Designing an antibody Fv against a PepSY domain-containing protein

Our target is a PepSY domain-containing protein, and the site we are looking at lies almost entirely on its beta strands, where hydrophobic and aromatic side chains sit among lysines and glutamates.

Here is the target sequence: MSPGIGLMKRRLEKEKDAIALAVSGIAKKYNAVPDTIETLETKYHEDAGDWYVALGWDEKKAIIKMDSVQGTITEIKEI

And here is the starting antibody Fv: VH: QITLKESGPTLVKPTQTLTLTCTFSGFSLSTNVLAVSWIRQPPGKALEWLASIYVNDSKNYNPSLKSRLTVTKDTSKNQVVLTMTNMDPVDTATYYCARIELQLAMYWGQGTLVTVSS VL: DIQMTQSPSSLSTSVGDRVTITCRASQDISTFLAWYQQKPGKAPKLLIYDASSLESGVASRFSGSGSGTDFTFTISSLQPEDVATYFCQQGMKGQVTFGQGTKLEIK

A model of the two together, with the target as the first chain:
Amino acid sequence: MSPGIGLMKRRLEKEKDAIALAVSGIAKKYNAVPDTIETLETKYHEDAGDWYVALGWDEKKAIIKMDSVQGTITEIKEI
Amino acid sequence: QITLKESGPTLVKPTQTLTLTCTFSGFSLSTNVLAVSWIRQPPGKALEWLASIYVNDSKNYNPSLKSRLTVTKDTSKNQVVLTMTNMDPVDTATYYCARIELQLAMYWGQGTLVTVSS
Amino acid sequence: DIQMTQSPSSLSTSVGDRVTITCRASQDISTFLAWYQQKPGKAPKLLIYDASSLESGVASRFSGSGSGTDFTFTISSLQPEDVATYFCQQGMKGQVTFGQGTKLEIK
Repeated sequence: MSPGIGLMKRRLEKEKDAIALAVSGIAKKYNAVPDTIETLETKYHEDAGDWYVALGWDEKKAIIKMDSVQGTITEIKEI
Repeated sequence: QITLKESGPTLVKPTQTLTLTCTFSGFSLSTNVLAVSWIRQPPGKALEWLASIYVNDSKNYNPSLKSRLTVTKDTSKNQVVLTMTNMDPVDTATYYCARIELQLAMYWGQGTLVTVSS
Repeated sequence: DIQMTQSPSSLSTSVGDRVTITCRASQDISTFLAWYQQKPGKAPKLLIYDASSLESGVASRFSGSGSGTDFTFTISSLQPEDVATYFCQQGMKGQVTFGQGTKLEIK
């Protein structure tokens, strides 16, 4: 196990790329129009190499968890 | 470091409206805060969630209490305000505000005891 | 909506013992579960978030595990300062719900 996932090459290095992936995921799962999806908050968890993005659309809210190394959505959770 | 402090009356009479204010110090409401929630705890009893207000001003209320609750925020004062109508002695509790981060974990204020009595 | 069932409701044990507390969710909440310590007259303090992640500044004797509906909180070796009530919390589907708490005492 590396002593810090942040030293590894990541497919999701920038916040904007994490947001774009999260928006794509919500648009696909809920048939939502991307321009209507609002970014509520973002956080990068350095030790685990995970992006968390909270999005809002159509009176709904969700947290999207993404693996920064692989550049994949791992969970979508309505809140 | 963000800290929260509840303020408001400690004694209210039955039928009165309770107004509580949660004041943030440290960073602004928009930094590392997904939502602010209000929770109460009657003496010796379990915690009961009341309401949450999100950074985009959307709100969720405990369905059993929704008709009595209003939560608002004033970003310029770093404040979140809870209003609860028609107070009754069973509403005697410690009232907490808490900030919610993206992992849905809560960071709590110190709490304020509100006694509802004639 | 989502109910949290916590057990036991109270526990009395000795310094140095292992303490285990469980929470069960009525629906799948993935890993979105947190554990708190509350001492009398004090606000709850976050110990564990995301089911198993230790909050900064929290002693390593505290740990959490589980996913889905079944979650476990452990104190590996009970210390005198650990006398408190412990409870779990979830925040999915537009609501926040808590376990009823476990009052932990030392014999």

Residues are numbered sequentially along each chain, rather than by an antibody scheme. All structures and binding changes are computed, not measured, and reflect how a structure prediction model rates each variant's interface. We compare each variant with the baseline, the best design so far.

We begin with VH N56L, in CDR-H2, which is predicted to be severely damaging. The asparagine rests against target L40, so leucine might seem a natural partner. Yet the model can no longer place the antibody reliably, suggesting that the amide's shape or polarity matters here.

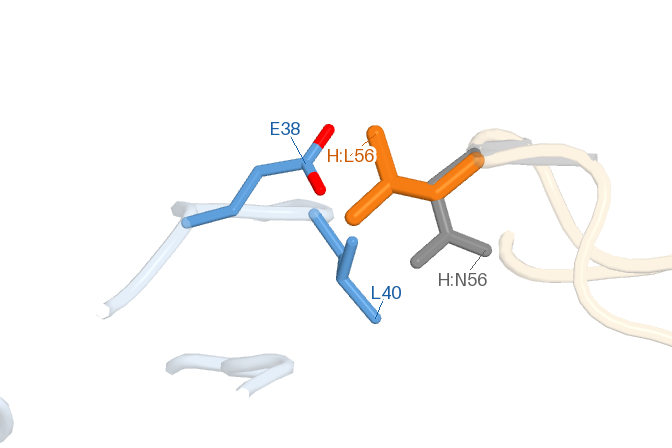
VH N56L near target E38 and L40, with the old side chain in gray, the new one in orange and target residues in blue. Here and below, any dashes link polar atoms that lie close in one sampled model; the description keeps to bonds found in a majority of the models.

With VH N32S, in CDR-H1, predicted binding is essentially unchanged. The asparagine has a backbone hydrogen bond with target E41, whereas serine only grazes target E41, T42 and K43. That bond appears to be dispensable.

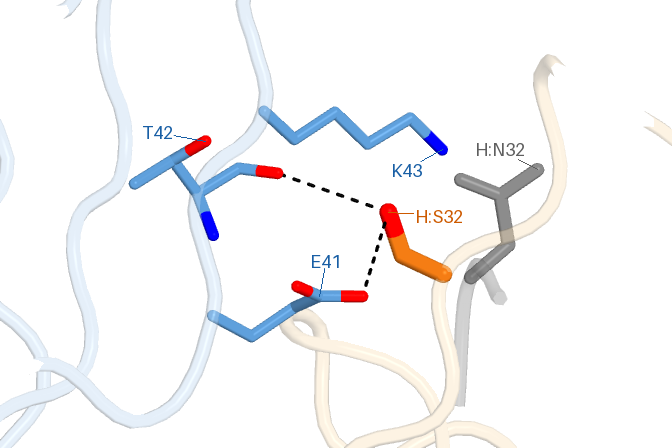
VH N32S beside target E41, T42 and K43.

Now take VH Y54R, in CDR-H2. Predicted binding is far weaker. Tyrosine lies against target K61, and with arginine no dependable bound arrangement emerges. An aromatic ring can cradle a lysine's hydrocarbon stem, while arginine may repel its charged tip.

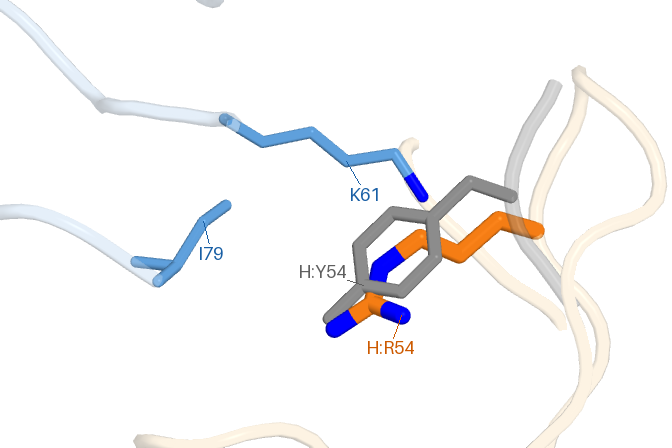
VH Y54R with target K61 and I79.

In CDR-L2, VL D50M is predicted to be tolerated. A hydrogen bond to target Y52 gives way to packing against the same tyrosine, and VL F32 loses contact with target K77. The changes may roughly cancel, and without a gain we keep the aspartate.

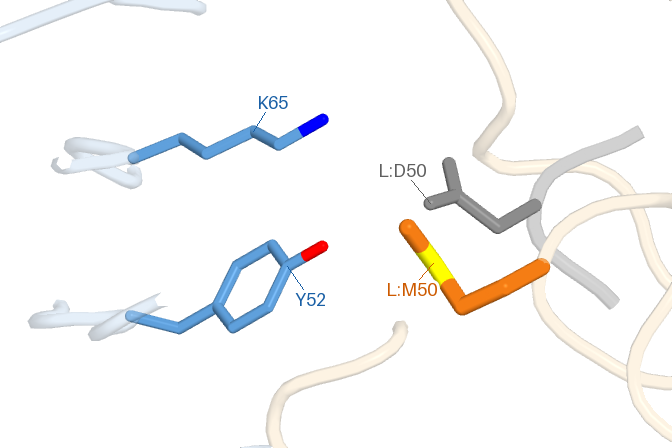
VL D50M near target Y52 and K65.

VH A105K, in CDR-H3, is predicted to be advantageous and becomes the baseline. Alanine has no consistent contact with the target, and the lysine ends up close to target K43. We would ordinarily expect neighboring positive charges to repel, so the contacts do not explain this gain.

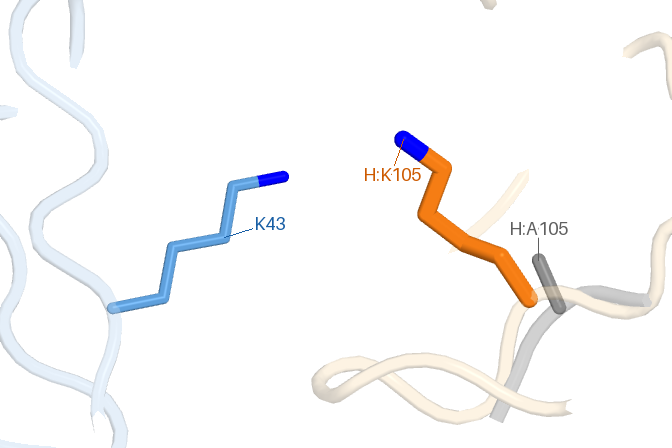
VH A105K and target K43.

In the same loop, VH L102R makes predicted binding much weaker. The leucine nestles among target E41, T42, K43, Y52, A54 and I63, and with arginine the model finds no convincing way to dock. A long, charged side chain probably fits poorly in this snug, partly nonpolar spot, where it would have to shed water.

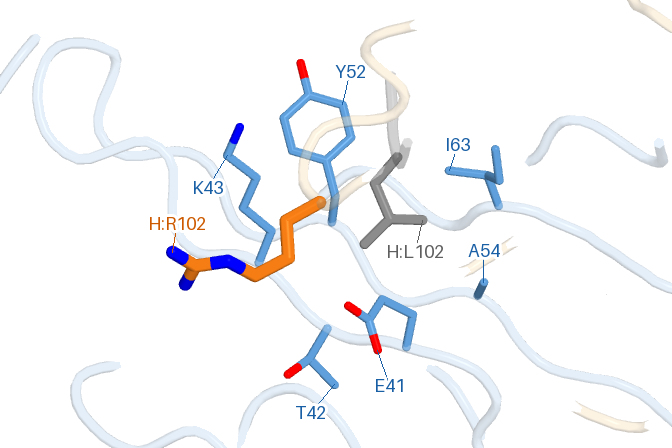
VH L102R among target E41, T42, K43, Y52, A54 and I63.

VH N56L comes up again, now alongside VH K105, and is predicted to be just as clearly damaging, by a wide margin. The baseline asparagine still touches target L40, and leucine again leaves the complex uncertain. The change in CDR-H3 offers no rescue.

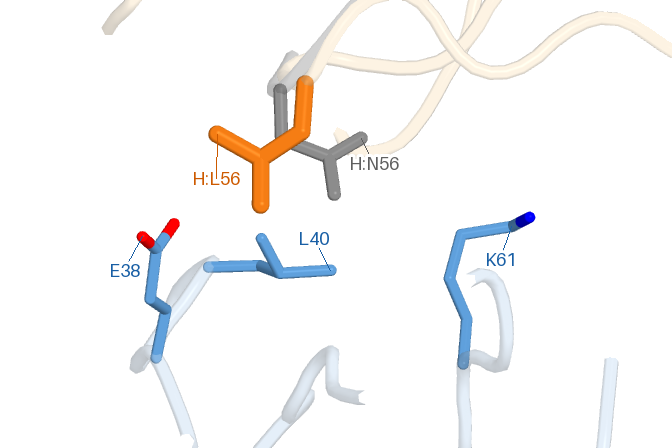
VH N56L near target E38, L40 and K61.

What about VH N56V? Predicted binding is again far weaker, and the contact with target L40 gives way to an unreliable placement. Since both leucine and the smaller valine fare badly, losing the polar amide, or asparagine's unusual backbone preferences, is a likelier cause than size alone.

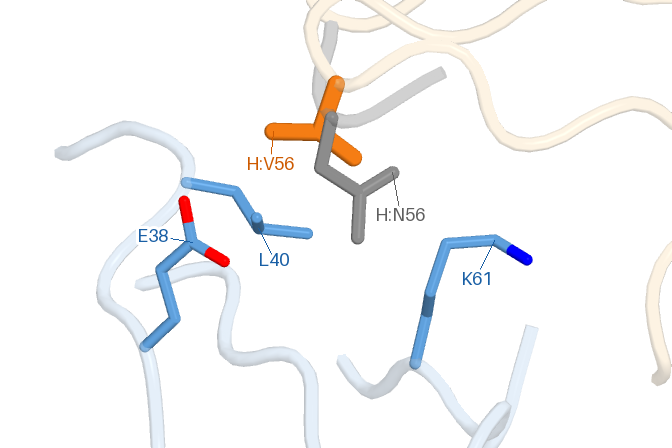
VH N56V near target E38, L40 and K61.

Moving to CDR-H1, VH L29P is predicted to be tolerated. Neither leucine nor proline engages the target consistently, which may be why even a backbone-restricting substitution makes little difference. The baseline keeps its leucine.

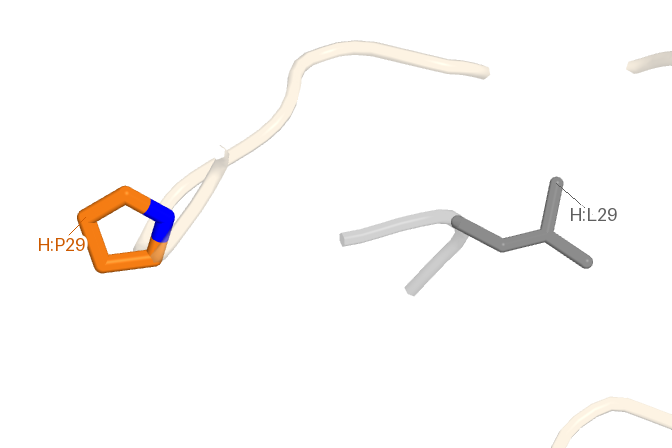
VH L29P, with no target residue close enough to be drawn.

With VL K93G, in CDR-L3, predicted binding is stronger, and we carry the substitution forward. Both residues make a main-chain hydrogen bond to the main chain of target E78, which needs no side chain. Glycine may let the loop settle more comfortably, though the unchanged contact cannot tell us why it helps.

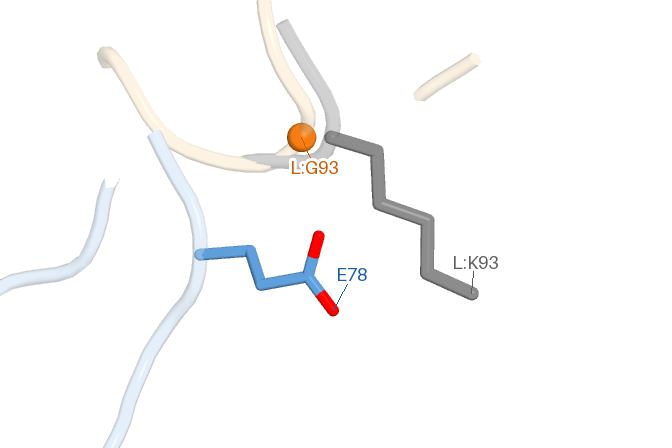
VL K93G beside target E78.

Back in CDR-H2, VH Y54W is predicted to be highly damaging. Tryptophan touches target K61 and I79, just as tyrosine does in this baseline, but its surroundings shift. VH L34 gains contact with target A54, and VH Q103 gains a hydrogen bond to target Y52. Meanwhile VH N32 loses its backbone bond with target E41, and target K61 loses both its packing with VH S58 and its hydrogen bond from VH N60. Together with the arginine result, this suggests a place suited to tyrosine's particular size and chemistry.

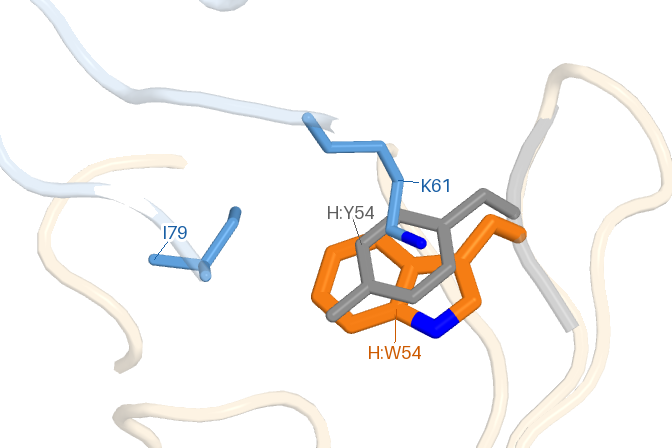
VH Y54W with target K61 and I79.

Nearby, VH S58V gives weaker predicted binding. Serine both touches target K61 and hydrogen bonds to it. Valine keeps the touch but has no hydroxyl for the bond, a plausible source of the loss. VH Y54 also parts from target I79, while VL S30 gains contact with target K77.

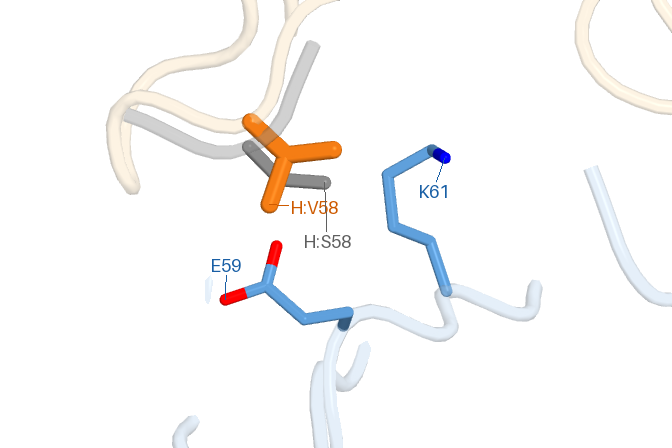
VH S58V near target E59 and K61.

Further along CDR-H2, VH N60E is predicted to be damaging. The hydrogen bond to target K61 becomes a salt bridge, which sounds attractive, but VH S58 stops packing against that lysine. The arrangement around target K61 may matter more than matching its charge.

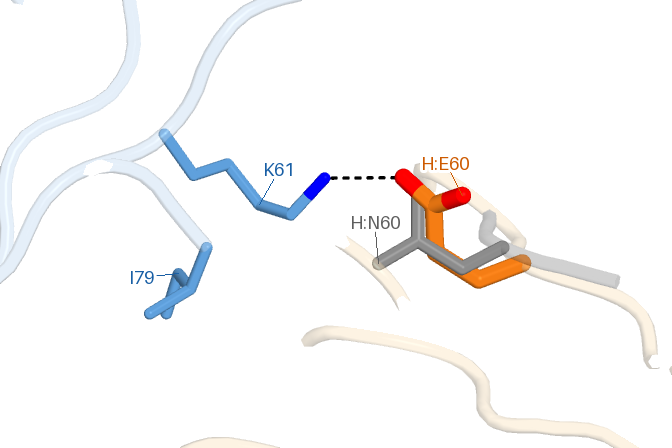
VH N60E with target K61 and I79.

For VH S58W, predicted binding is much weaker. Tryptophan spreads across target G56, E59, K60 and K61 but gives up serine's hydrogen bond. Although VH Q103 gains a hydrogen bond to target Y52, VL D50 loses its own, VH Y54 leaves target I79, and VL F32 leaves target I63. As with valine, the missing hydroxyl may hurt, and here the bulk seems to disturb both chains too.

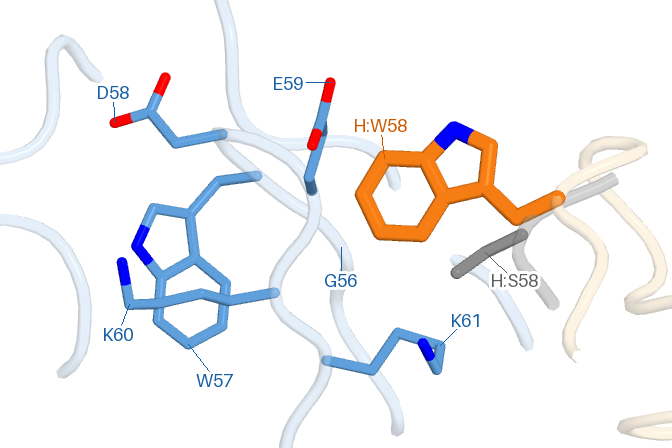
VH S58W beside target G56, W57, D58, E59, K60 and K61.

Next comes VH N60S, which weakens predicted binding. The hydrogen bond to target K61 disappears, serine finds no lasting partner, and VH Y54 loses contact with target I79. With serine shorter and glutamate longer, asparagine seems to have the reach this position needs.

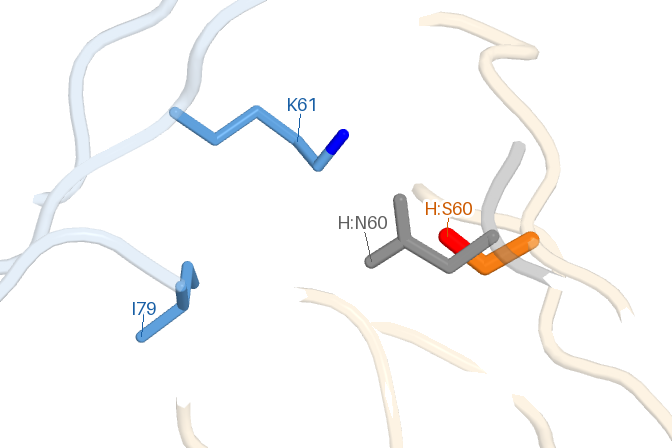
VH N60S with target K61 and I79.

Over in CDR-L3, VL M92L is predicted to be advantageous and joins the baseline. Leucine lies against target K77 as methionine does, and VL D28 gains a backbone hydrogen bond with that lysine. The branched, less flexible leucine may help position the lysine for this bond.

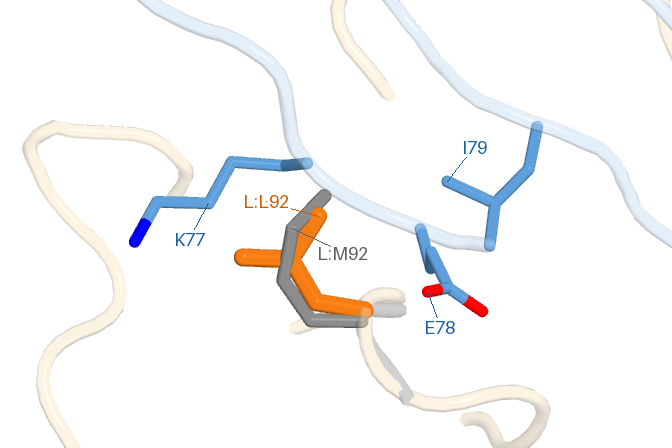
VL M92L beside target K77, E78 and I79.

In CDR-L1, VL D28S leaves predicted binding about level, so aspartate stays. The backbone hydrogen bond with target K77 dwindles to a glancing contact. That cautions us against crediting this bond alone for the gain from VL M92L.

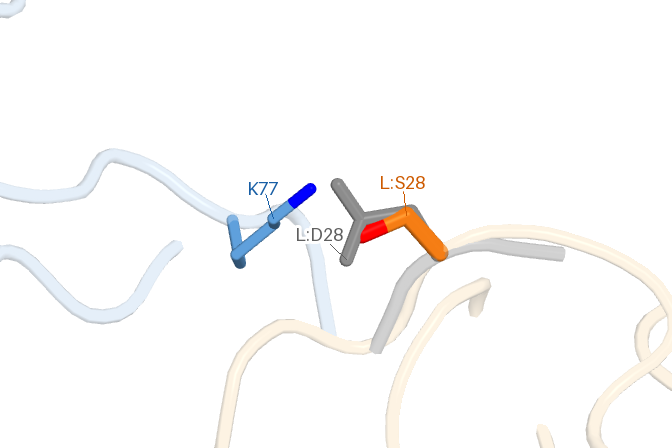
VL D28S and target K77.

The best design therefore combines VH A105K with VL M92L/K93G. Its predicted binding is far stronger than that of the starting Fv, and its interface is modelled with confidence.

Here is its sequence: VH: QITLKESGPTLVKPTQTLTLTCTFSGFSLSTNVLAVSWIRQPPGKALEWLASIYVNDSKNYNPSLKSRLTVTKDTSKNQVVLTMTNMDPVDTATYYCARIELQLKMYWGQGTLVTVSS VL: DIQMTQSPSSLSTSVGDRVTITCRASQDISTFLAWYQQKPGKAPKLLIYDASSLESGVASRFSGSGSGTDFTFTISSLQPEDVATYFCQQGLGGQVTFGQGTKLEIK

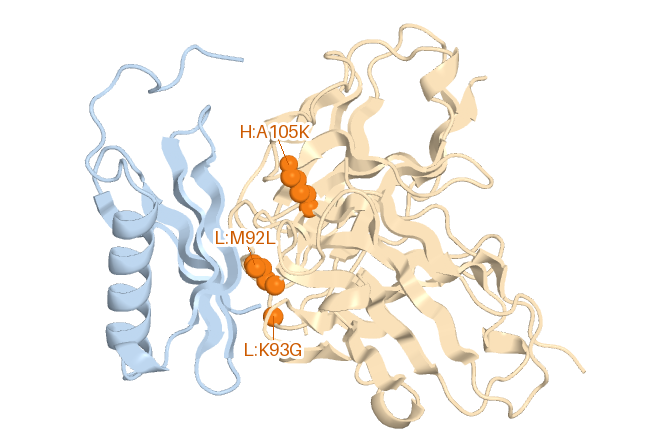
The whole final complex, with the target in pale blue, the binder in pale orange, and VH A105K and VL M92L/K93G as orange spheres.

So what does this target want? The predictions favor a nonpolar center in CDR-H3, with VH L102 on the strand surface around target Y52, A54 and I63. VH L104 and VL F32 also cover target I63, though neither is varied here. Around target K61, they favor a tyrosine at VH 54 and compact, neutral hydrogen-bonding partners, serine at VH 58 and asparagine at VH 60. Beside target L40, they favor asparagine at VH 56.

Near target K77 and E78, the predicted preference is for leucine at VL 92 and glycine at VL 93, with the main-chain hydrogen bond intact. Lysine is favored over alanine at VH 105, for reasons the contacts leave open, while VH 29 and 32 and VL 28 and 50 each tolerate the substitution tried. The predictions argue against arginine at VH 54 or 102, aliphatic side chains at VH 56, and added bulk or lost hydrogen bonds around target K61, where even a new salt bridge comes with weaker predicted binding.